# An antibody interface with a T9SS type A sorting domain-containing protein

The target was a T9SS type A sorting domain-containing protein from Weeksellaceae.

Target sequence: MIEKQDLKIYPNPVGDYCYVEIGIDFKEAEISIYDMSGKQIQKIKTINSIHKLDTHALPQGVYLLNVKTENNNLNTKILKK

Starting Fv, with heavy (HC) and light (LC) chains each numbered sequentially: VH: EVQLQQSGAELVKAGASVKLSCPASGLSPGRQELHWVKQRPEQGLEWIGRIKMTVGSTKFDPKFQGKATITADTSSNTAYLQLSSLTSEDTAVYYCARLGHLGLDYWGQGTTLTVSS VL: DIQMTQSSSSFSVSLGDRVTITCKATEDIDELVAWYQQKPGSAPRLLISGTSILQTGVPSRFSGSGSGKDYTLSITSLQTEDVATYYCQQLVSVHFTFGGGTKLEIK

Predicted complex (target, then binder):
Amino acid sequence: MIEKQDLKIYPNPVGDYCYVEIGIDFKEAEISIYDMSGKQIQKIKTINSIHKLDTHALPQGVYLLNVKTENNNLNTKILKK
Amino acid sequence: EVQLQQSGAELVKAGASVKLSCPASGLSPGRQELHWVKQRPEQGLEWIGRIKMTVGSTKFDPKFQGKATITADTSSNTAYLQLSSLTSEDTAVYYCARLGHLGLDYWGQGTTLTVSS
Amino acid sequence: DIQMTQSSSSFSVSLGDRVTITCKATEDIDELVAWYQQKPGSAPRLLISGTSILQTGVPSRFSGSGSGKDYTLSITSLQTEDVATYYCQQLVSVHFTFGGGTKLEIK
């Protein structure tokens, strides 16, 4: 519940893109997507509190989205339709 | 509960510099992103830039590069906007505002800056 | 950079009117639009974020809609306290540009 306030994804389910809103301060954040087997599918870096993430190449399914900052590690599930 | 109590009006001569303050209270400990916005008399809003106060990271609109400097003092939870080489174009109200969810949801009352010749 | 255009700088309105204020972006902004109300002598107030998310304390007569490059703020049954200047803002690019504003004036 508290961690949901710090990381927001929209739309969810995601389509060809989503926005990752990071609700904590950071200099640089690393956004990673993993499939449910734990395989890393994507990894990118951003300095923006609201980042447009390209998800067009993700197959339909459930994924774990991770955001790692200098002081925090945030996770949420996303659904690709 | 978020309050942004901006410093009072300033009258400053052209060519000088000024430093405007935005003491903040009620911000979340890990999220303290403040934005600065300019409004010239009877004109619209112009985005200047922002600071992530806890880490000191800044970003500016290109037209304010070299004109504006944004800093923060974390011990006092205060953001600052410094404007250099003042001209009549800098006469405006300057607002600080907090970034909430997809919008600036808390605003200071604004500081009026008048640049005299 | 993404520019935001509010084509009407002012409207003359009557109490009880339905008012629609438009904002057009130079690029798709994916519904990341905020709307602000500003009364003379006061700071702007956030009314709507994310195109249609009404902020706490904002009357239900305000609504927002739009997609792509075209966005609107609507006021049903205009009240005296709604006389103000309204600004849109895009939050897609790193430079969060505002529209030029639309002022409502009572006839």

Every structure and outcome here was predicted by a model, and binding was never measured.

## CDR-H2 and the CDR3 loops

Step 1, HC Lys52Leu + HC Leu99Phe, sharply lowered predicted affinity. HC Lys52 had rested against target Asp25 and hydrogen-bonded to the backbone of target Phe26 and Ile47, while HC Leu99 had no stable contact. The variant could not be placed reliably. Leucine's side chain cannot donate hydrogen bonds, a plausible cause, although the bulkier phenylalanine may also have mattered. The starting design remained the incumbent, the best so far.

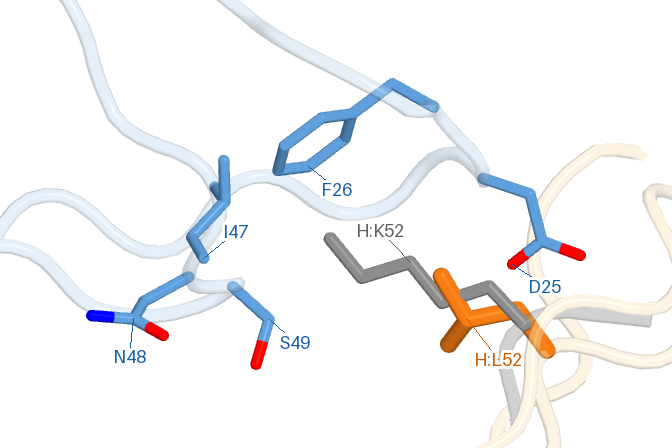
HC Lys52Leu, with the old side chain gray, the new one orange, and target residues including Asp25, Phe26 and Ile47 blue. Here and below, any dashes link polar atoms that lie close in one sampled model; the description keeps to bonds found in a majority of the models.

Step 2, HC Arg50Pro + HC Leu102Ser, left predicted affinity about level and was not kept. HC position 50 lost a marginal contact with target Ile47, and serine only grazed target Tyr10, where leucine had packed. Hydrogen bonds appeared to the backbone of target Gly23 and Phe26 as one to target Asp25 disappeared, so gains may have offset losses.

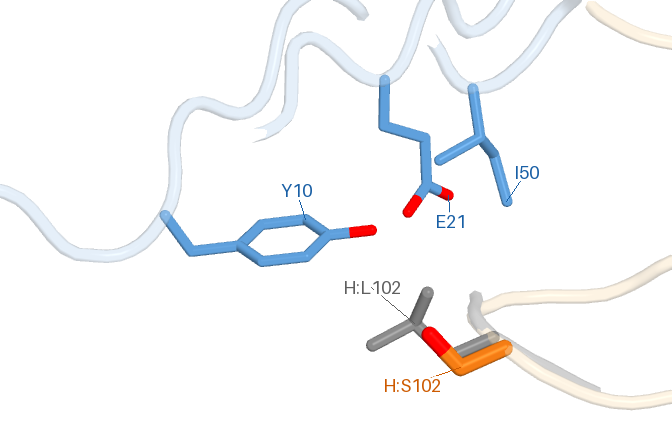
HC Leu102Ser beside target Tyr10, Glu21 and Ile50.

In step 3, LC Val92Ile roughly matched the incumbent in silico and was set aside. Valine had brushed target Tyr19, whereas isoleucine made a backbone hydrogen bond to target Asn48. Elsewhere, packing was gained at target Ile47 and Ile50 and lost at target Tyr17, suggesting a rearrangement with no net benefit.

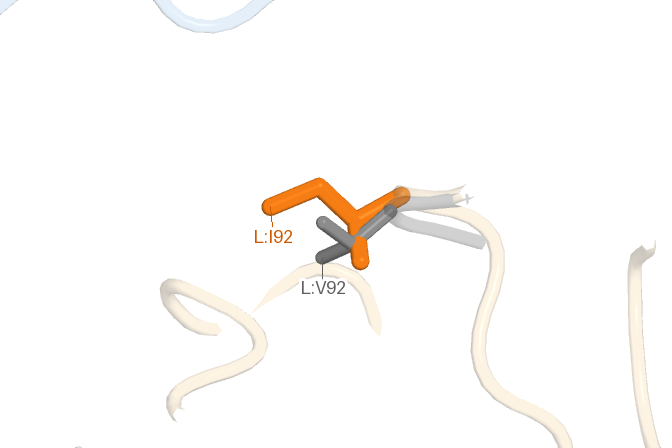
LC Val92Ile, with the old binder laid onto the new pose.

With HC Lys52Gly + HC Leu102Tyr in step 4, predicted affinity fell steeply. No dependable complex emerged. Glycine removed the amine that had reached the backbone of target Phe26 and Ile47, and tyrosine put a larger ring where leucine had met target Tyr10. Together with step 1, this suggested a need for a hydrogen-bond donor at HC position 52, though neither step isolated it.

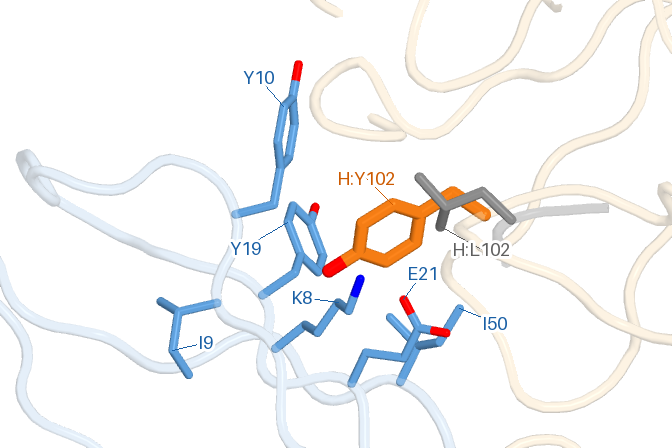
HC Leu102Tyr among target Lys8, Tyr10, Tyr19, Glu21 and Ile50.

## CDR-H3 and the target's strands

Step 5, HC Gly100Asp, outperformed the incumbent in silico and replaced it. Glycine had scarcely reached target Glu21, whereas aspartate formed a salt bridge with target Lys8. HC Leu99 now packed against target Ile50, and HC His101 and Leu102 gained backbone hydrogen bonds to target Glu21. These gains apparently outweighed some lost contacts and the repulsion expected between the new carboxylate and target Glu21.

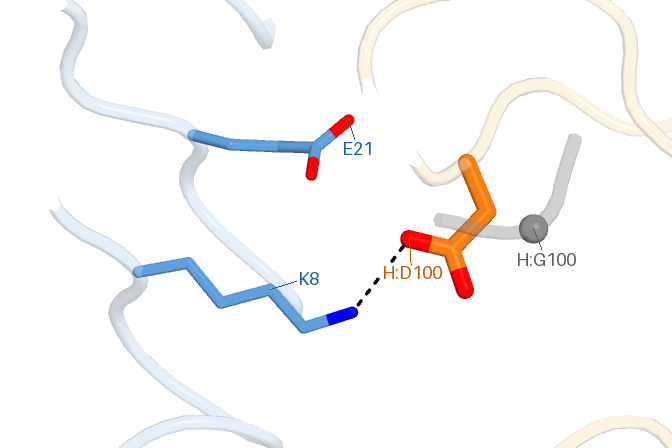
HC Gly100Asp with target Lys8 and Glu21.

Step 6, HC Leu99Val + HC Asp100Gln, underperformed the new incumbent in silico. The shorter valine only skimmed target Ser49 and Ile50, and neutral glutamine gave up the salt bridge to target Lys8. Either loss could explain the decline, and removing the like charge near target Glu21 evidently did not compensate.

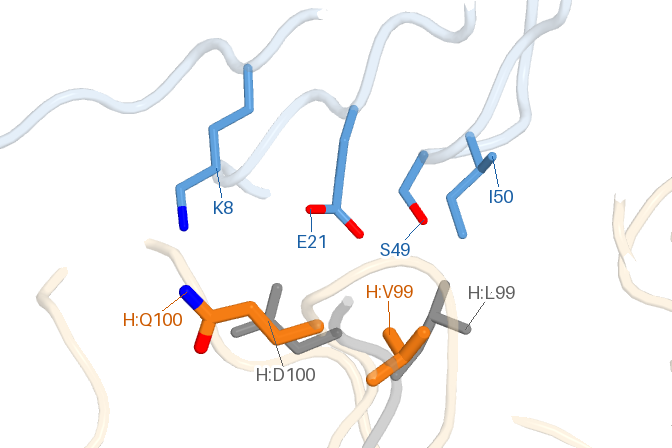
HC Leu99Val + HC Asp100Gln near target Lys8, Glu21, Ser49 and Ile50.

After HC Gln32Glu + HC Leu102Ile in step 7, predicted affinity dropped markedly. HC Gln32 had made a backbone hydrogen bond to target Asp25, and HC Leu102 had nestled among target Tyr10, Tyr19, Glu21 and Ile50. The variant's placement was uncertain. Repulsion between glutamate and target Asp25, or a poor fit of the β-branched isoleucine, might have been responsible.

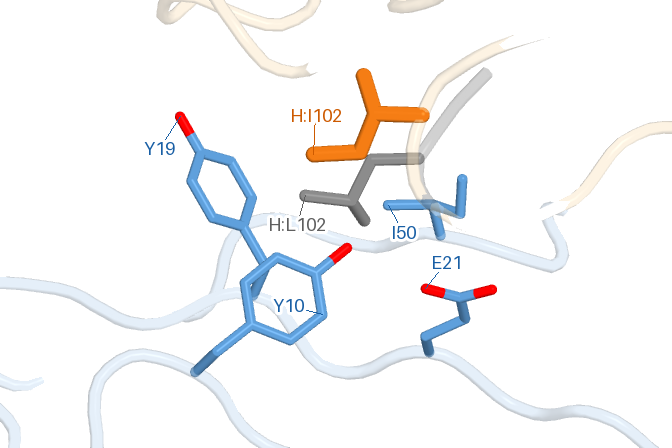
HC Leu102Ile among target Tyr10, Tyr19, Glu21 and Ile50.

Step 8 made the single mutation HC Leu99Arg, and predicted affinity fell far below the incumbent's. Leucine had lain against target Ile50, and with arginine the model found no convincing binding arrangement. A long, charged side chain probably suited this hydrophobic spot poorly. The earlier phenylalanine and valine variants were also consistent with a preference for leucine's size and shape.

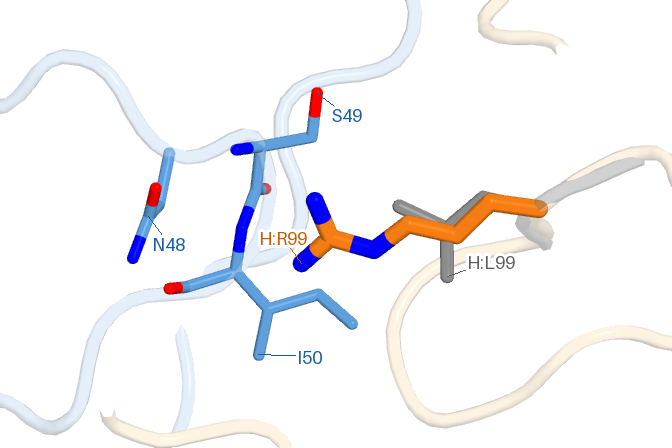
HC Leu99Arg, laid onto the earlier design's pose, near target Asn48, Ser49 and Ile50.

## The binder loops around CDR-H3

Step 9, LC Leu91Asp + LC Phe96Tyr, underperformed by a wide margin in silico. The original residues had only lightly touched target Ile50 and Asn48, respectively, yet the variant had no trustworthy pose. Such faint contacts did not explain the result, although added polarity might have disturbed packing between the antibody's chains.

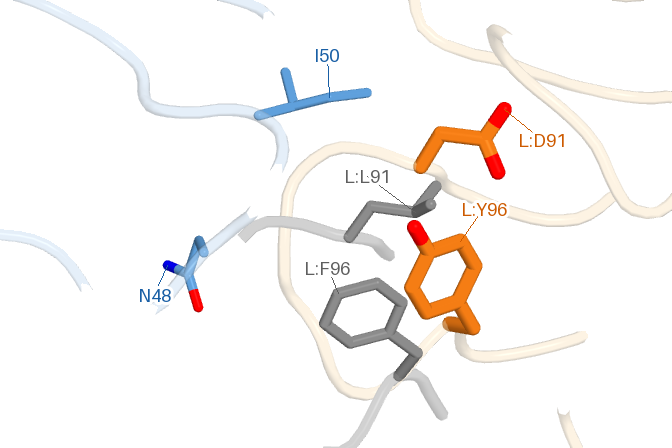
LC Leu91Asp + LC Phe96Tyr beside target Asn48 and Ile50.

With HC Lys52Arg + LC Ile53Arg in step 10, predicted affinity rose, and both mutations joined HC Gly100Asp in the incumbent. HC Arg52 preserved lysine's contacts while adding packing against target Phe26 and a hydrogen bond to target Ser49. Its broad guanidinium group can donate in several directions, which plausibly suited a site between target loops. LC Arg53 lay against target Tyr10 as isoleucine had, but its share of the gain could not be separated.

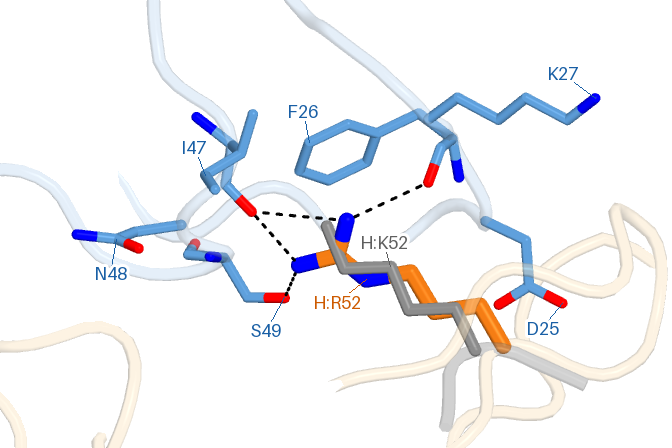
HC Lys52Arg with target Asp25, Phe26, Ile47 and Ser49.

Step 11, HC Ser57Thr, made no appreciable difference to predicted affinity and was not carried forward. Both small hydroxyl-bearing residues leaned on target Lys27, so the extra methyl group seemed to add little.

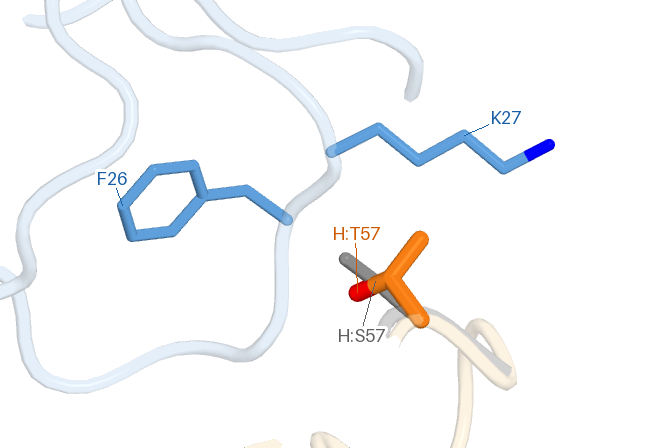
HC Ser57Thr next to target Phe26 and Lys27.

In step 12, HC Gly30Val + HC Arg50Lys brought a large fall in predicted affinity. Glycine's main-chain hydrogen bond with the backbone of target Asp25 vanished, and valine found no lasting contact. HC position 50 merely traded a faint contact with target Ile47 for one with target Ser49. Since that position had tolerated proline in step 2, the likelier cause was that branched valine altered the course of CDR-H1.

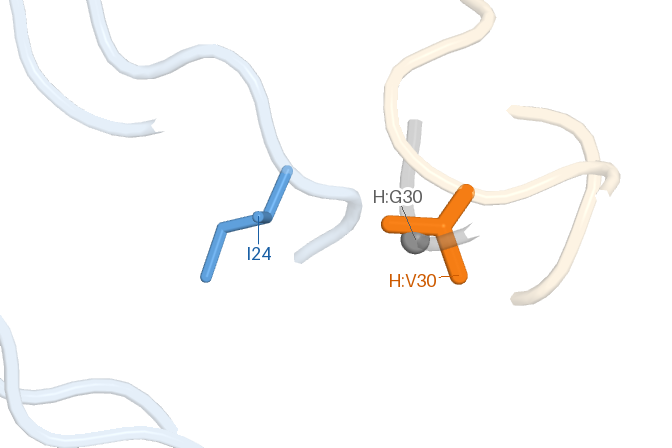
HC Gly30Val near target Ile24.

Step 13, HC Arg50Ile + HC Asp100Thr, heavily underperformed the incumbent in silico. Neither new residue held a steady contact. The salt bridge to target Lys8 was lost, along with HC Leu99's packing against target Ile50 and CDR-H3's backbone hydrogen bonds to target Glu21. This reversal of step 5 suggested that aspartate helped seat the whole loop, though the mutation at HC position 50 may have contributed.

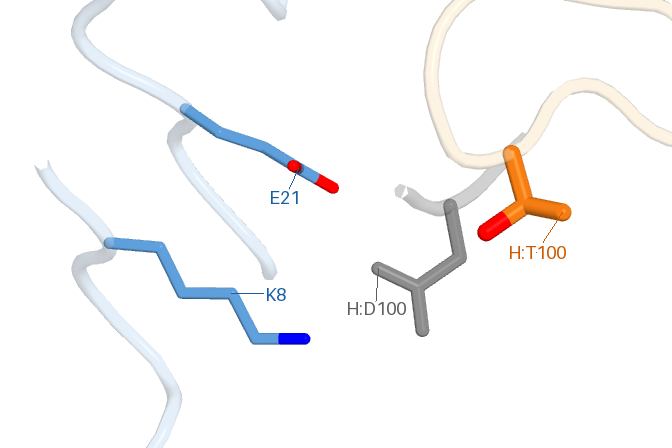
HC Asp100Thr with target Lys8 and Glu21.

LC Leu91Val + LC Ser93Thr, step 14, sent predicted affinity sharply down. Local changes were small: valine still grazed target Ile50, and threonine lost serine's slight contact with target Asn48. In CDR-H3, however, HC Leu99 came away from target Ile50, and HC Leu102 lost its packing against target Tyr19 and its backbone bond to target Glu21. CDR-L3 may therefore have served as a support for its neighbor.

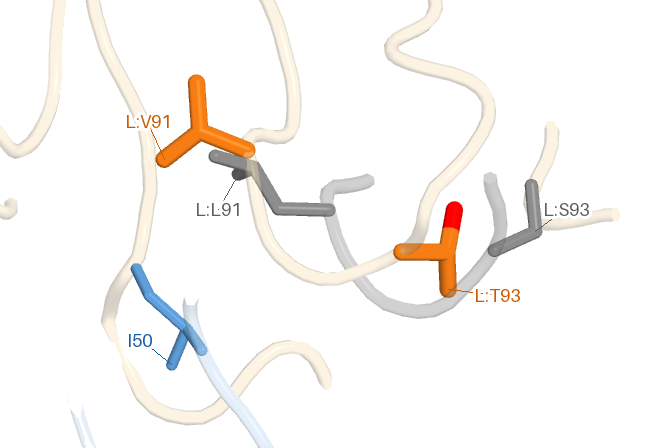
LC Leu91Val + LC Ser93Thr near target Ile50.

## The CDR1 loops and the target's N-terminus

Step 15, HC Gly30Ser + LC Asp30Glu, outperformed in silico and became the incumbent. Unlike valine, the small, unbranched serine retained the main-chain bond with target Asp25. LC Glu30 stayed in contact with target Tyr19 and Lys52 but lacked aspartate's salt bridge to the latter. Elsewhere, HC Arg31 gained a salt bridge with target Asp6, and HC Leu99 and Asp100 reached target Lys4, while some contacts, including HC Gln32's bond to target Asp25, were lost. The benefit may have come indirectly through the target's N-terminal segment, and neither mutation could be credited alone.

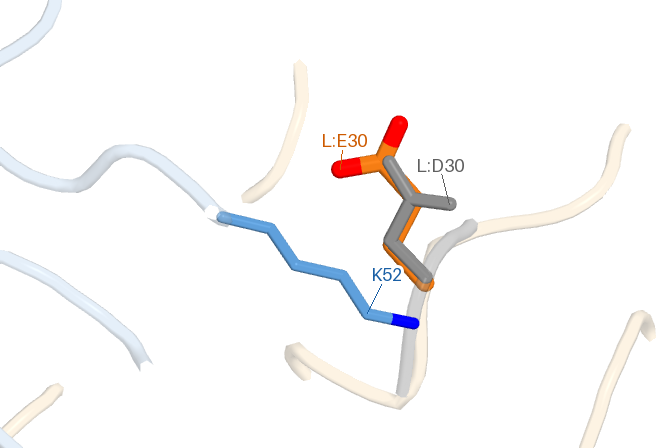
LC Asp30Glu beside target Lys52.

Step 16, HC Leu27Tyr + HC Ser28Glu, greatly reduced predicted affinity. Tyrosine lost leucine's glancing contact with target Met1. Serine had packed against target Glu3, whereas glutamate only brushed target Lys4, and CDR-H3 lost contacts with target Lys4 and Lys8. Repulsion from target Glu3 was a plausible cause, as was the bulk of tyrosine.

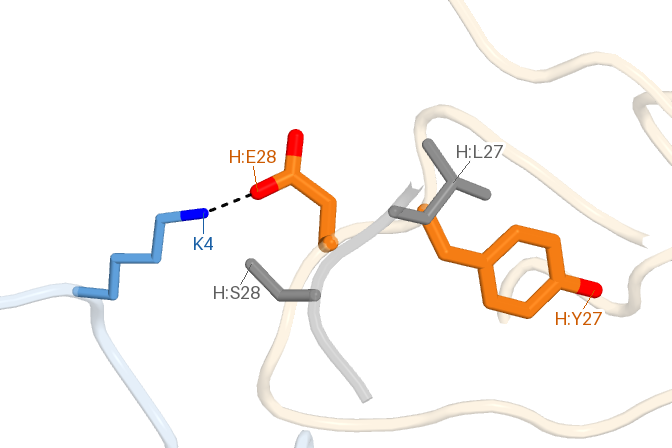
HC Leu27Tyr + HC Ser28Glu near target Lys4, with the old binder laid onto the new pose.

## The whole interface

The best design was the incumbent from step 15, which far outperformed the start in silico. It carried HC Gly30Ser + HC Lys52Arg + HC Gly100Asp + LC Asp30Glu + LC Ile53Arg.

Final sequence: VH: EVQLQQSGAELVKAGASVKLSCPASGLSPSRQELHWVKQRPEQGLEWIGRIRMTVGSTKFDPKFQGKATITADTSSNTAYLQLSSLTSEDTAVYYCARLDHLGLDYWGQGTTLTVSS VL: DIQMTQSSSSFSVSLGDRVTITCKATEDIEELVAWYQQKPGSAPRLLISGTSRLQTGVPSRFSGSGSGKDYTLSITSLQTEDVATYYCQQLVSVHFTFGGGTKLEIK

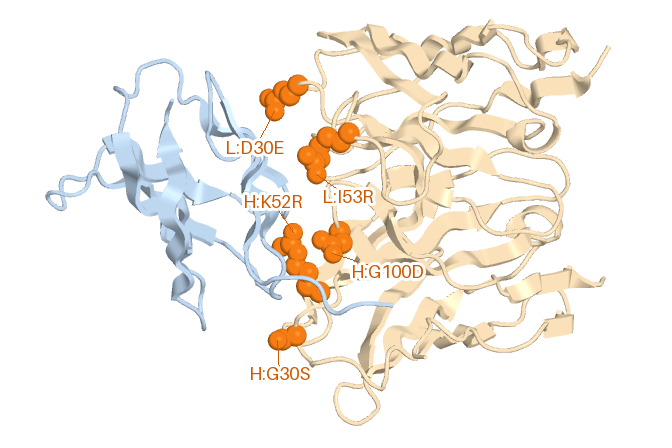
The final complex, with the target pale blue, the binder pale orange and side chains that differ from the start as orange spheres.

At the target's loops, the predictions favored a long, positively charged hydrogen-bond donor at HC position 52, with arginine reaching target Phe26, Ile47 and Ser49. HC Met53, Thr54 and Val55 also held target Asp25 but were never varied. Glycine or serine at HC position 30 preserved a main-chain bond to that same residue.

On the target's strands, they favored aspartate at HC position 100 opposite target Lys8, the only gain traced to a single mutation, and leucine at HC position 99 against target Ile50. HC Leu102 covered target Tyr10 and Tyr19, although serine was tolerated there in an early pair. LC Glu30, Leu32 and Arg53 extended the contact across this face.

The predictions disfavored arginine at HC position 99. On the weaker evidence of paired mutations, they also argued against removing the donor at HC position 52 or the charge of HC Asp100, placing valine at HC position 30, adding acids to CDR-H1 near target Glu3 or Asp25, and replacing LC Leu91, however lightly it touched the target.